User: What is the starting design, and how does it sit on its target, a DB domain-containing protein from Strongyloidea?

Target sequence: NCGTAGSNWKPCIERKVADQVFGSCCERFVPPECRGLCIYETNAIEARVVLMHTIQPSRCRLYKYLPAVVHCAAQTHDNTECCRANGVAQIGEQCLQMCQPQENPRRFWGVKSLRKELVVCLAKWDQIMQCHQSGLRARKVPRPSA

Starting binder: MEKDKKEVLKIAKKYLKEYKKKKKKSLVDEIILVLLEDVLEDVESGDDPDGEAINFLIELIEKLSN

Structure prediction before any mutation:
């Protein structure tokens, strides 16, 4: 039992594998200086460290590339239910946009760049990443006898 | 567009100075400071082919004025 409210959003995919999936997407859509964000860091203190390290010394232009990072994190899954259950909407209802799949890695619902209303949502980066990891599902892999 | 850009840059630099003077900064404050520095650099250098930097800068100034 995993990835559901009943499991308290326990991930179905372990962090190491999840980060590989996230990172592979980011190699296609996210410039190298921003790829430090492409891990499912769910510890609040470590998430802040990763965020600030990527945008300051690595010089990631987050205002341009946050949509691509979120696109890759979501892996086409809508994780709004998890984010609402984990208090992401309490900082602002608009923050649920960061929990939804993006059809275009360059946009949040048609917006090219980070909007001012979404800046506060970065304070919940750990919770957003937790929910995106919880939404990942293993693709069905044929068993050796198949 | 050029005179709008110069006025926006002037306002943005004023807010950058004010933000750096804040005695206690939240995580959001620190992020805003970095974003403002990044966007200012891109607008001033002309590395803004789609207008993403200037548009974000305008939006960010509105947030800072609140």
């Amino acid at each position: 039992n995993c990835g559901t409210a009943g499991s308290n959003w326990k991930p179905c995919i372990e962090r190491k594998v999840a980060d590989q999936v996230f990172g592979s997407c980011c190699e296609r859509f996210v410039p190298p200086e921003c790829r430090g964000l492409c891990i499912y860091e769910t510890n609040a203190i470590e998430a802040r460290v990763v965020l600030m390290h990527t945008i300051q010394p690595s010089r990631c232009r987050l205002y341009k590339y946050l949509p691509a990072v979120v696109h890759c994190a979501a892996q086409t899954h809508d994780n709004t239910e998890c984010c609402r259950a984990n208090g992401v909407a309490q900082i602002g209802e608009q923050c649920l946009q960061m929990c939804q799949p993006q059809e275009n890695p360059r946009r949040f619902w048609g917006v090219k760049s980070l909007r001012k209303e979404l800046v506060v949502c970065l304070a919940k980066w750990d919770q957003i990443m937790q929910c995106h990891q919880s939404g990942l599902r293993a693709r069905k892999v044929p068993r050796p006898s198949a | 567009m050029e005179k709008d850009k110069k006025e926006v840059l002037k306002i943005a630099k004023k807010y950058l100075k004010e933000y750096k003077k804040k005695k206690k900064k939240s995580l959001v404050d620190e992020i805003i400071l970095v974003l403002l520095e990044d966007v200012l650099e891109d607008v001033e250098s002309g590395d803004d082919p789609d207008g993403e930097a200037i548009n974000f800068l305008i939006e960010l100034i509105e947030k800072l004025s609140n």

Expert: It is a 66-residue minibinder that docks through its second and third helices. All structures here are modeled, so every effect on binding is a prediction rather than a measurement.

On helix 2, the binder's Leu27, Val28, Ile31, Ile32, Val34 and Leu35 cover a largely hydrophobic target surface including Met52, Ile55, Val119, Val120 and Leu122. Its Asp38, Glu41 and Asp42 form salt bridges with the target's Arg61. From helix 3, Ala53 and Phe56 rest against target Tyr63, and Glu62 pairs with target Lys116.

User: What happens with the binder swaps D38A/A53D/E62V?

Expert: The design scores level with the start. Ala38 gives up the salt bridge to the target's Arg61, but the new Asp53 supplies one and hydrogen-bonds to target Tyr63. Val62 loses the pairing with target Lys116. Gains and losses may cancel, and the start remains the parent sequence, which changes only when a design beats it.

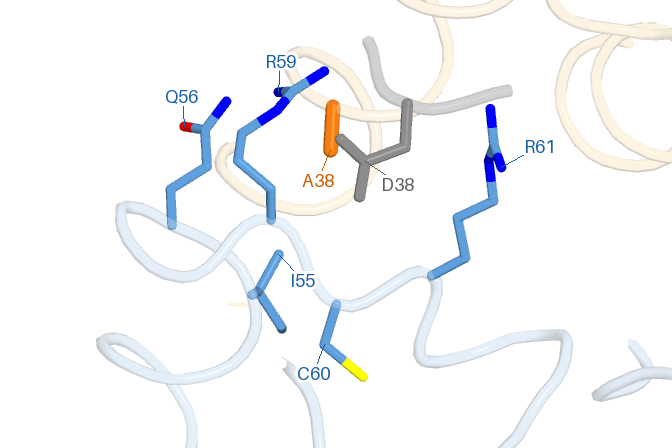
D38A near the target's Gln56 and Arg61, with the old side chain gray, the new one orange and target residues blue. In every panel, a dashed line is a polar contact in that particular model; the text follows the consensus of the predictions, so the two can differ.

User: What about D38T/E41S/A53K?

Expert: The predicted effect is strongly negative. No reliable pose emerges, so any explanation is inference. Two acids facing the target's Arg61 disappear, and Lys53 brings positive charge toward an already basic patch.

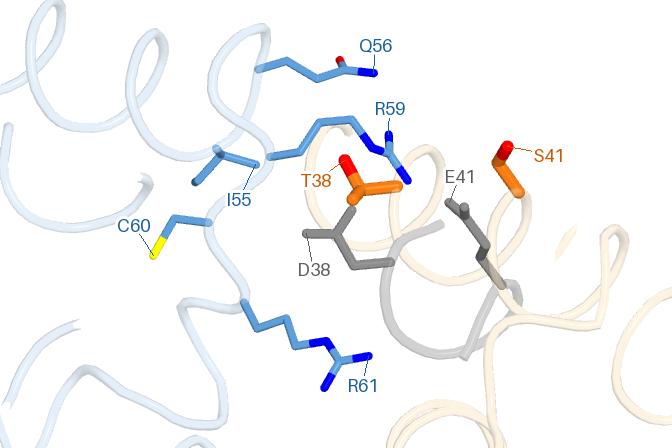
D38T/E41S beside the target's Arg59 and Arg61.

User: How does I31Q/V34Y/F56L fare?

Expert: It is far less likely to bind, by the model, and its placement is uncertain. Polar glutamine replaces the isoleucine against target Leu122, bulky tyrosine replaces the valine against target Ile55, and leucine removes the ring beside target Tyr63. Any of these could disturb the packing.

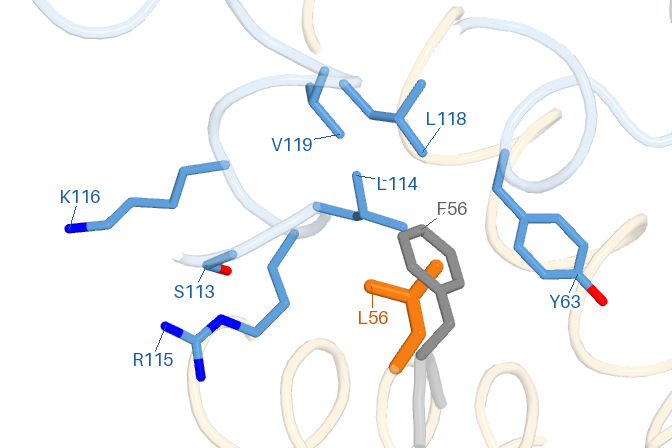
F56L among the target's Tyr63, Leu114 and Arg115.

User: And I31M/E41V/D42E?

Expert: This design scores below the parent sequence, with no dependable pose. Met31 stays hydrophobic but is more flexible than isoleucine. Val41 cannot pair with the target's Arg59 or Arg61, and the longer Glu42 may misplace the carboxylate that bonded to target Arg61 and Tyr63.

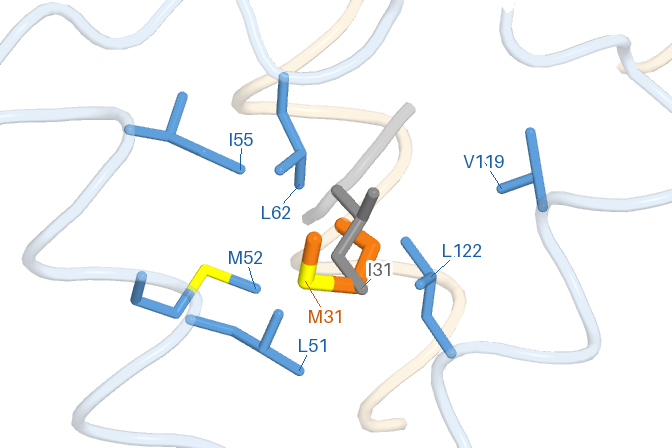
I31M near the target's Met52, Ile55 and Leu122.

User: What does I31W/I32T/D42Q do?

Expert: It is expected to reduce affinity. The model cannot settle on a pose, but Trp31 might crowd target Leu122, Thr32 offers target Val119 less hydrophobic surface, and Gln42 lacks the charge that paired with target Arg61.

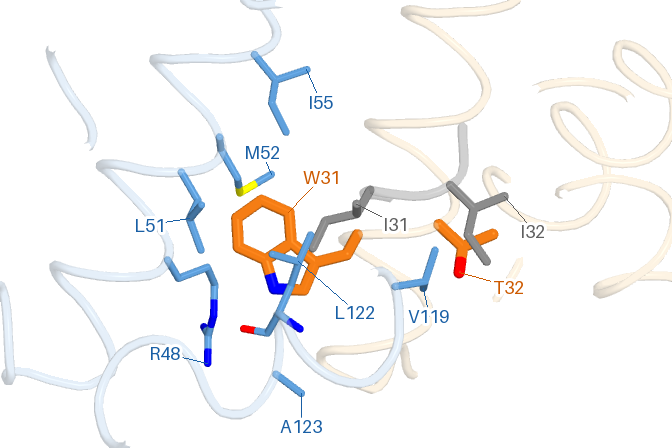
I31W/I32T facing the target's Val119 and Leu122.

User: What about L27F/V28L/F56Q?

Expert: It scores far above the start and becomes the parent sequence. Phe27 keeps leucine's contacts with the target's Arg48, Met52 and Ala123 and adds Leu51. Leu28 reaches target Val119 as well as Val120. The binder's Gln56 leaves target Tyr63 and hydrogen-bonds to the backbone of target Lys116, which also gains a salt bridge from binder Glu59. Fuller hydrophobic coverage and the new polar bonds plausibly help, though no swap is tested alone.

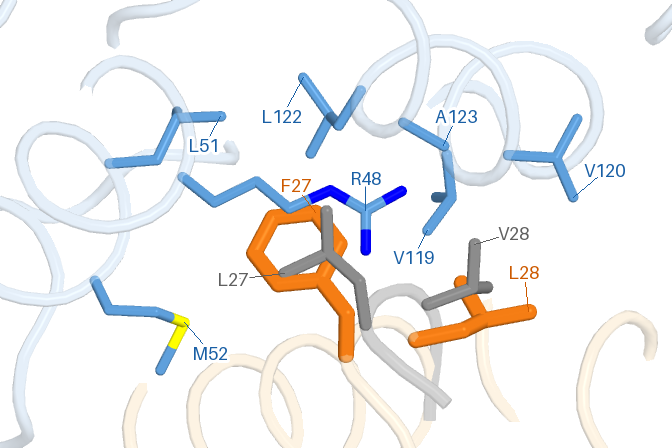
L27F/V28L against the target's Leu51, Met52, Val119 and Val120.

User: How does E41W/D42E/Q56R compare with that?

Expert: Predicted affinity falls sharply, and no trustworthy pose remains. Trp41 removes a salt bridge to target Arg61, Glu42 lengthens another of that arginine's partners, and Arg56 may be repelled by target Lys116.

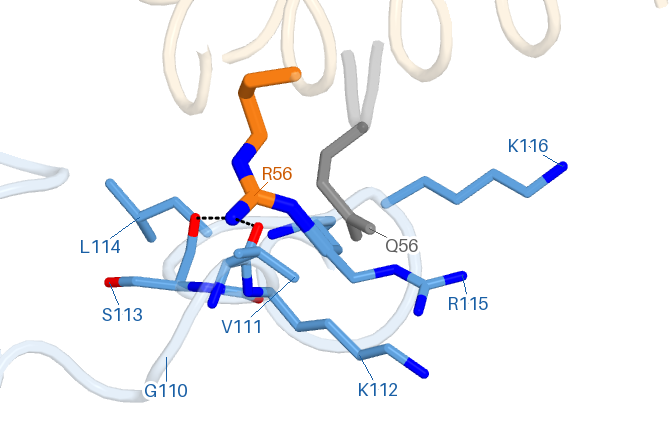
Q56R beside the target's Leu114, Arg115 and Lys116.

User: And L35M/D47Q/E59V?

Expert: The predicted effect is negative. Met35 keeps target Val119 and adds Tyr63, while position 47 still only grazes target Lys64. Val59 forfeits the salt bridge to target Lys116, and as the binder shifts, its Gln56 loses the backbone bond there too. Those losses may outweigh the extra packing.

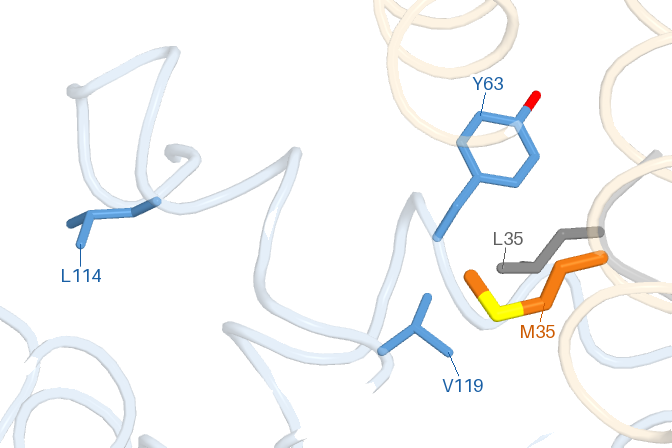
L35M among the target's Tyr63, Leu114 and Val119.

User: What comes of L35E/D38N/E41A?

Expert: By the model, it is much less likely to bind. Glu35 abandons target Val119 and hydrogen-bonds to the backbone of target Leu62 and Tyr63. Asn38 keeps a hydrogen bond to target Arg61, but the salt bridges from positions 38 and 41 vanish, and the binder moves. Putting a charge in the hydrophobic center is probably costly.

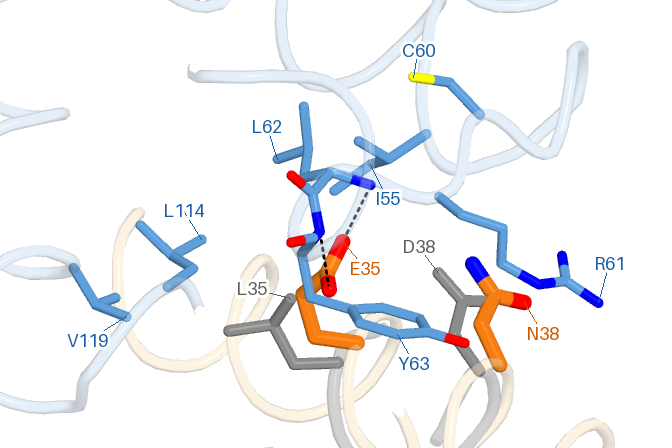
D38N/L35E near the target's Arg61, Leu62 and Tyr63.

User: What about E41F/D47L/L60M?

Expert: It scores below the parent sequence. Phe41 merely brushes target Arg61 where glutamate formed a salt bridge, Leu47 makes no lasting contact, and Met60 loses leucine's packing on target Val119. The new hydrophobic side chains seem to find little to cover.

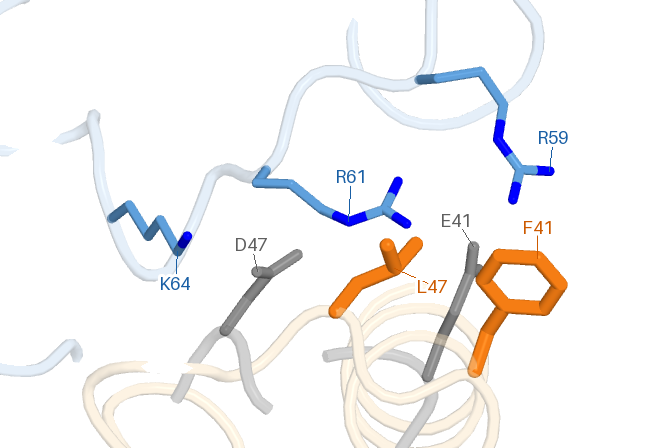
E41F/D47L near the target's Arg61 and Lys64.

User: How does L35F/D38Q/V43I do?

Expert: The design is expected to reduce affinity. Phe35 extends beyond target Val119 to Ile55, Leu62, Leu114 and Leu122. Gln38 trades the salt bridge with target Arg61 for hydrogen bonds to the backbone of target Ile55 and Cys60, and Ile43 stays off the interface. On helix 3, however, the binder's Gln56 loses target Lys116 and its Leu57 loses target Leu114, which may offset the gains.

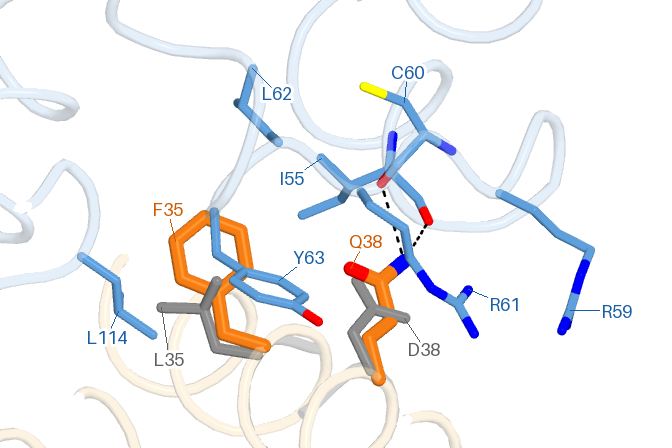
D38Q/L35F among the target's Ile55, Cys60, Arg61 and Leu62.

User: And V34I/E37D/D47H?

Expert: It scores far below the parent sequence. Ile34 adds target Met52 to valine's contacts, while positions 37 and 47 make little or no contact before or after. The pose shifts, separating binder Ile31 from target Leu122 and binder Leu35 from target Val119. The larger Ile34 might be wedging the helix away.

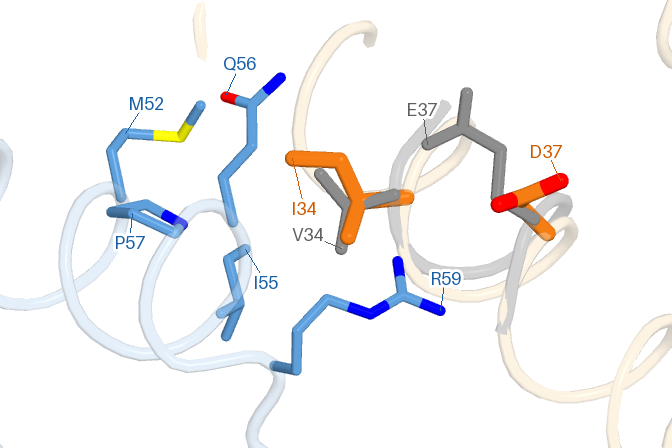
V34I/E37D near the target's Met52, Ile55 and Gln56.

User: What does E30I/D38P/D47E do?

Expert: Its predicted effect is heavily negative. Ile30 still touches target Met52, but the binder's Phe27 and Ile31 no longer do, and Glu47 has no stable partner. Pro38 loses the salt bridge to target Arg61. Proline also lacks the backbone NH a helix needs, so it may distort helix 2.

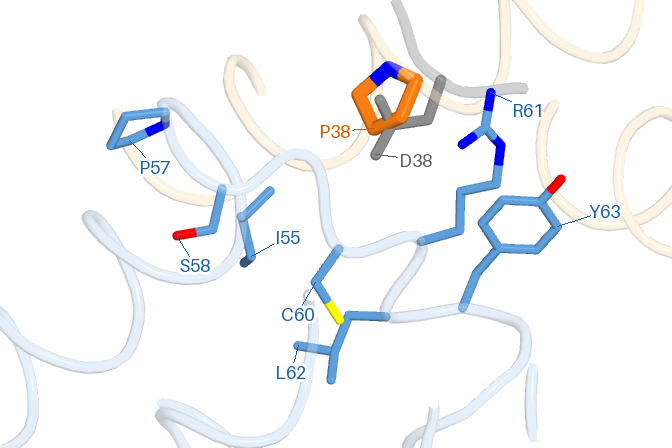
D38P beside the target's Cys60, Arg61 and Tyr63.

User: What about A53G/Q56R/L60A?

Expert: The model makes it less likely to bind. Gly53 loses target Tyr63, and Ala60 loses target Val119. Arg56 stays on target Leu114 but bonds to the backbone of Gly110 instead of Lys116. The smaller side chains probably leave gaps, and glycine may loosen helix 3.

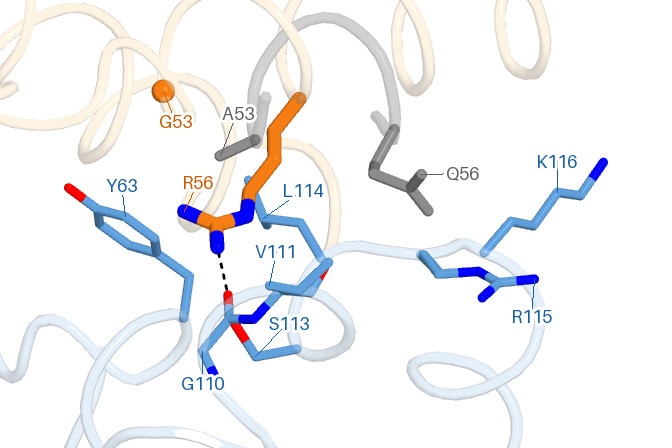
Q56R/A53G near the target's Tyr63, Gly110 and Leu114.

User: How does K22I/V34I/V39T fare?

Expert: A large drop in affinity is expected. Loop position 22 stays clear of the target, and Thr39 touches target Tyr63 as valine did. Ile34 again reaches target Met52, while binder Ile31 again loses target Leu122. The repetition casts suspicion on V34I without isolating it.

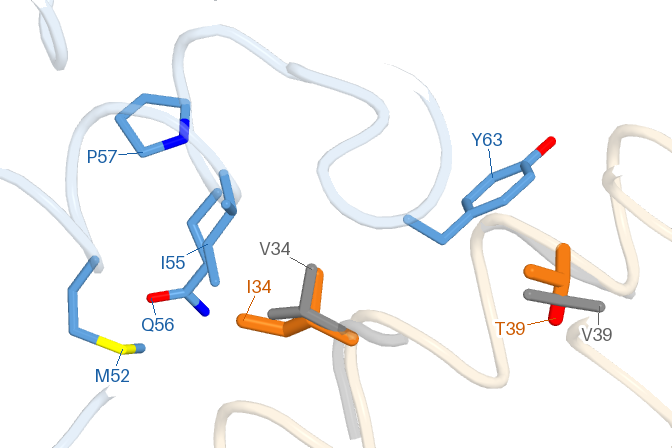
V34I/V39T against the target's Met52, Ile55 and Tyr63.

User: And D38Q/L40I/Q56F?

Expert: The predicted effect is neutral, so the parent sequence stays. Gln38 again exchanges its predecessor's salt bridge for bonds to the backbone of target Ile55 and Cys60, and position 40 makes no contact. Phe56 gives up the backbone bond to target Lys116 but packs against target Tyr63, Leu114 and Val119. That bond therefore looks replaceable.

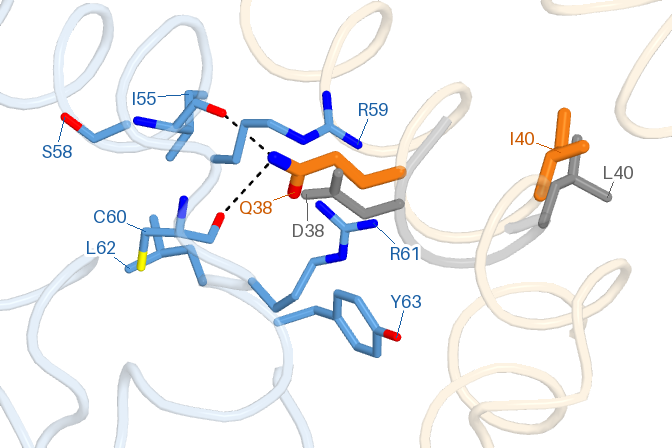
D38Q/L40I near the target's Ile55, Cys60 and Arg61.

User: What comes of F27E/D42Y/A53M?

Expert: It scores far below the parent sequence and has no convincing pose. Glu27 puts a charge where a ring covered target Leu51 and Met52, Tyr42 removes an acid from target Arg61, and Met53 may crowd target Tyr63.

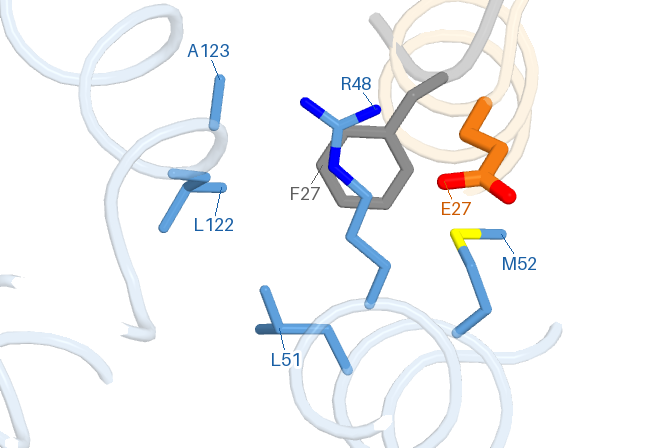
F27E laid onto the earlier design's pose, near the target's Arg48, Leu51 and Met52.

User: What about L35F/D38Q/V39T?

Expert: It is expected to enhance affinity and becomes the parent sequence. Where leucine touched only target Val119, Phe35 also meets Ile55, Leu62, Tyr63, Leu114 and Leu122. Gln38 bonds to the backbone of target Ile55 and Cys60, and Thr39 stays on target Tyr63.

Unlike L35F/D38Q/V43I, this design preserves helix 3's hold on target Leu114 and Lys116. The pair at 35 and 38 thus appears to depend on its neighbors, though the contacts do not show whether adding Thr39 or keeping Val43 matters more.

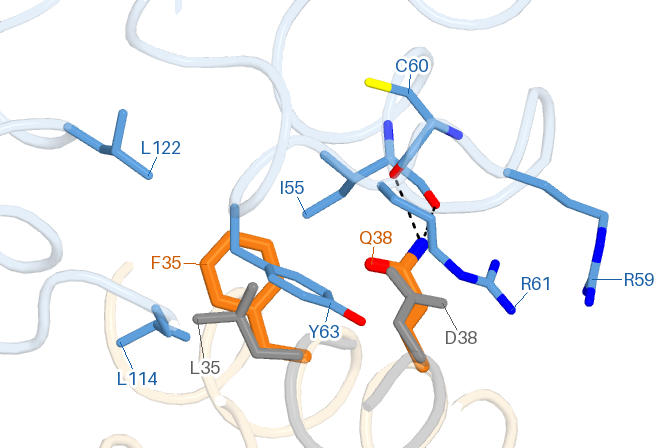
D38Q/L35F among the target's Ile55, Cys60, Tyr63 and Leu114.

User: Which design is best overall, and what does this target want?

Expert: That last one, carrying L27F/V28L/L35F/D38Q/V39T/F56Q. It scores far above the start, with a confidently modeled interface.

Final binder: MEKDKKEVLKIAKKYLKEYKKKKKKSFLDEIILVFLEQTLEDVESGDDPDGEAINQLIELIEKLSN

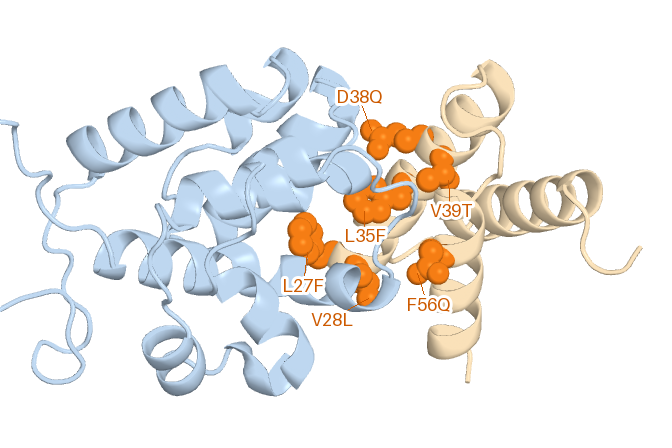
The whole final complex, with the target pale blue, the binder pale orange and side chains that differ from the start as orange spheres.

The predictions favor a well-fitted hydrophobic face on helix 2: Phe27 over target Leu51 and Met52, Leu28 over target Val119 and Val120, and Phe35 between target Ile55, Leu114 and Leu122, given suitable neighbors. Positions 31 and 34 do best as isoleucine and valine.

Around that face, they favor binder Glu41 and Asp42 for target Arg61, and Glu59 for target Lys116. Binder position 38 can be a neutral glutamine that reaches the target's backbone. On helix 3, the favored set is a small Ala53, glutamine or possibly phenylalanine at 56, and leucines at 57 and 60 against target Leu114 and Val119.

Since the swaps come in groups, the warnings are inferences too. The predictions disfavor charges at binder positions 27 and 35, extra bulk at 34, proline within helix 2, loss of the acids at 41 and 42, and lysine or arginine at 53 or 56, facing this target's basic loops.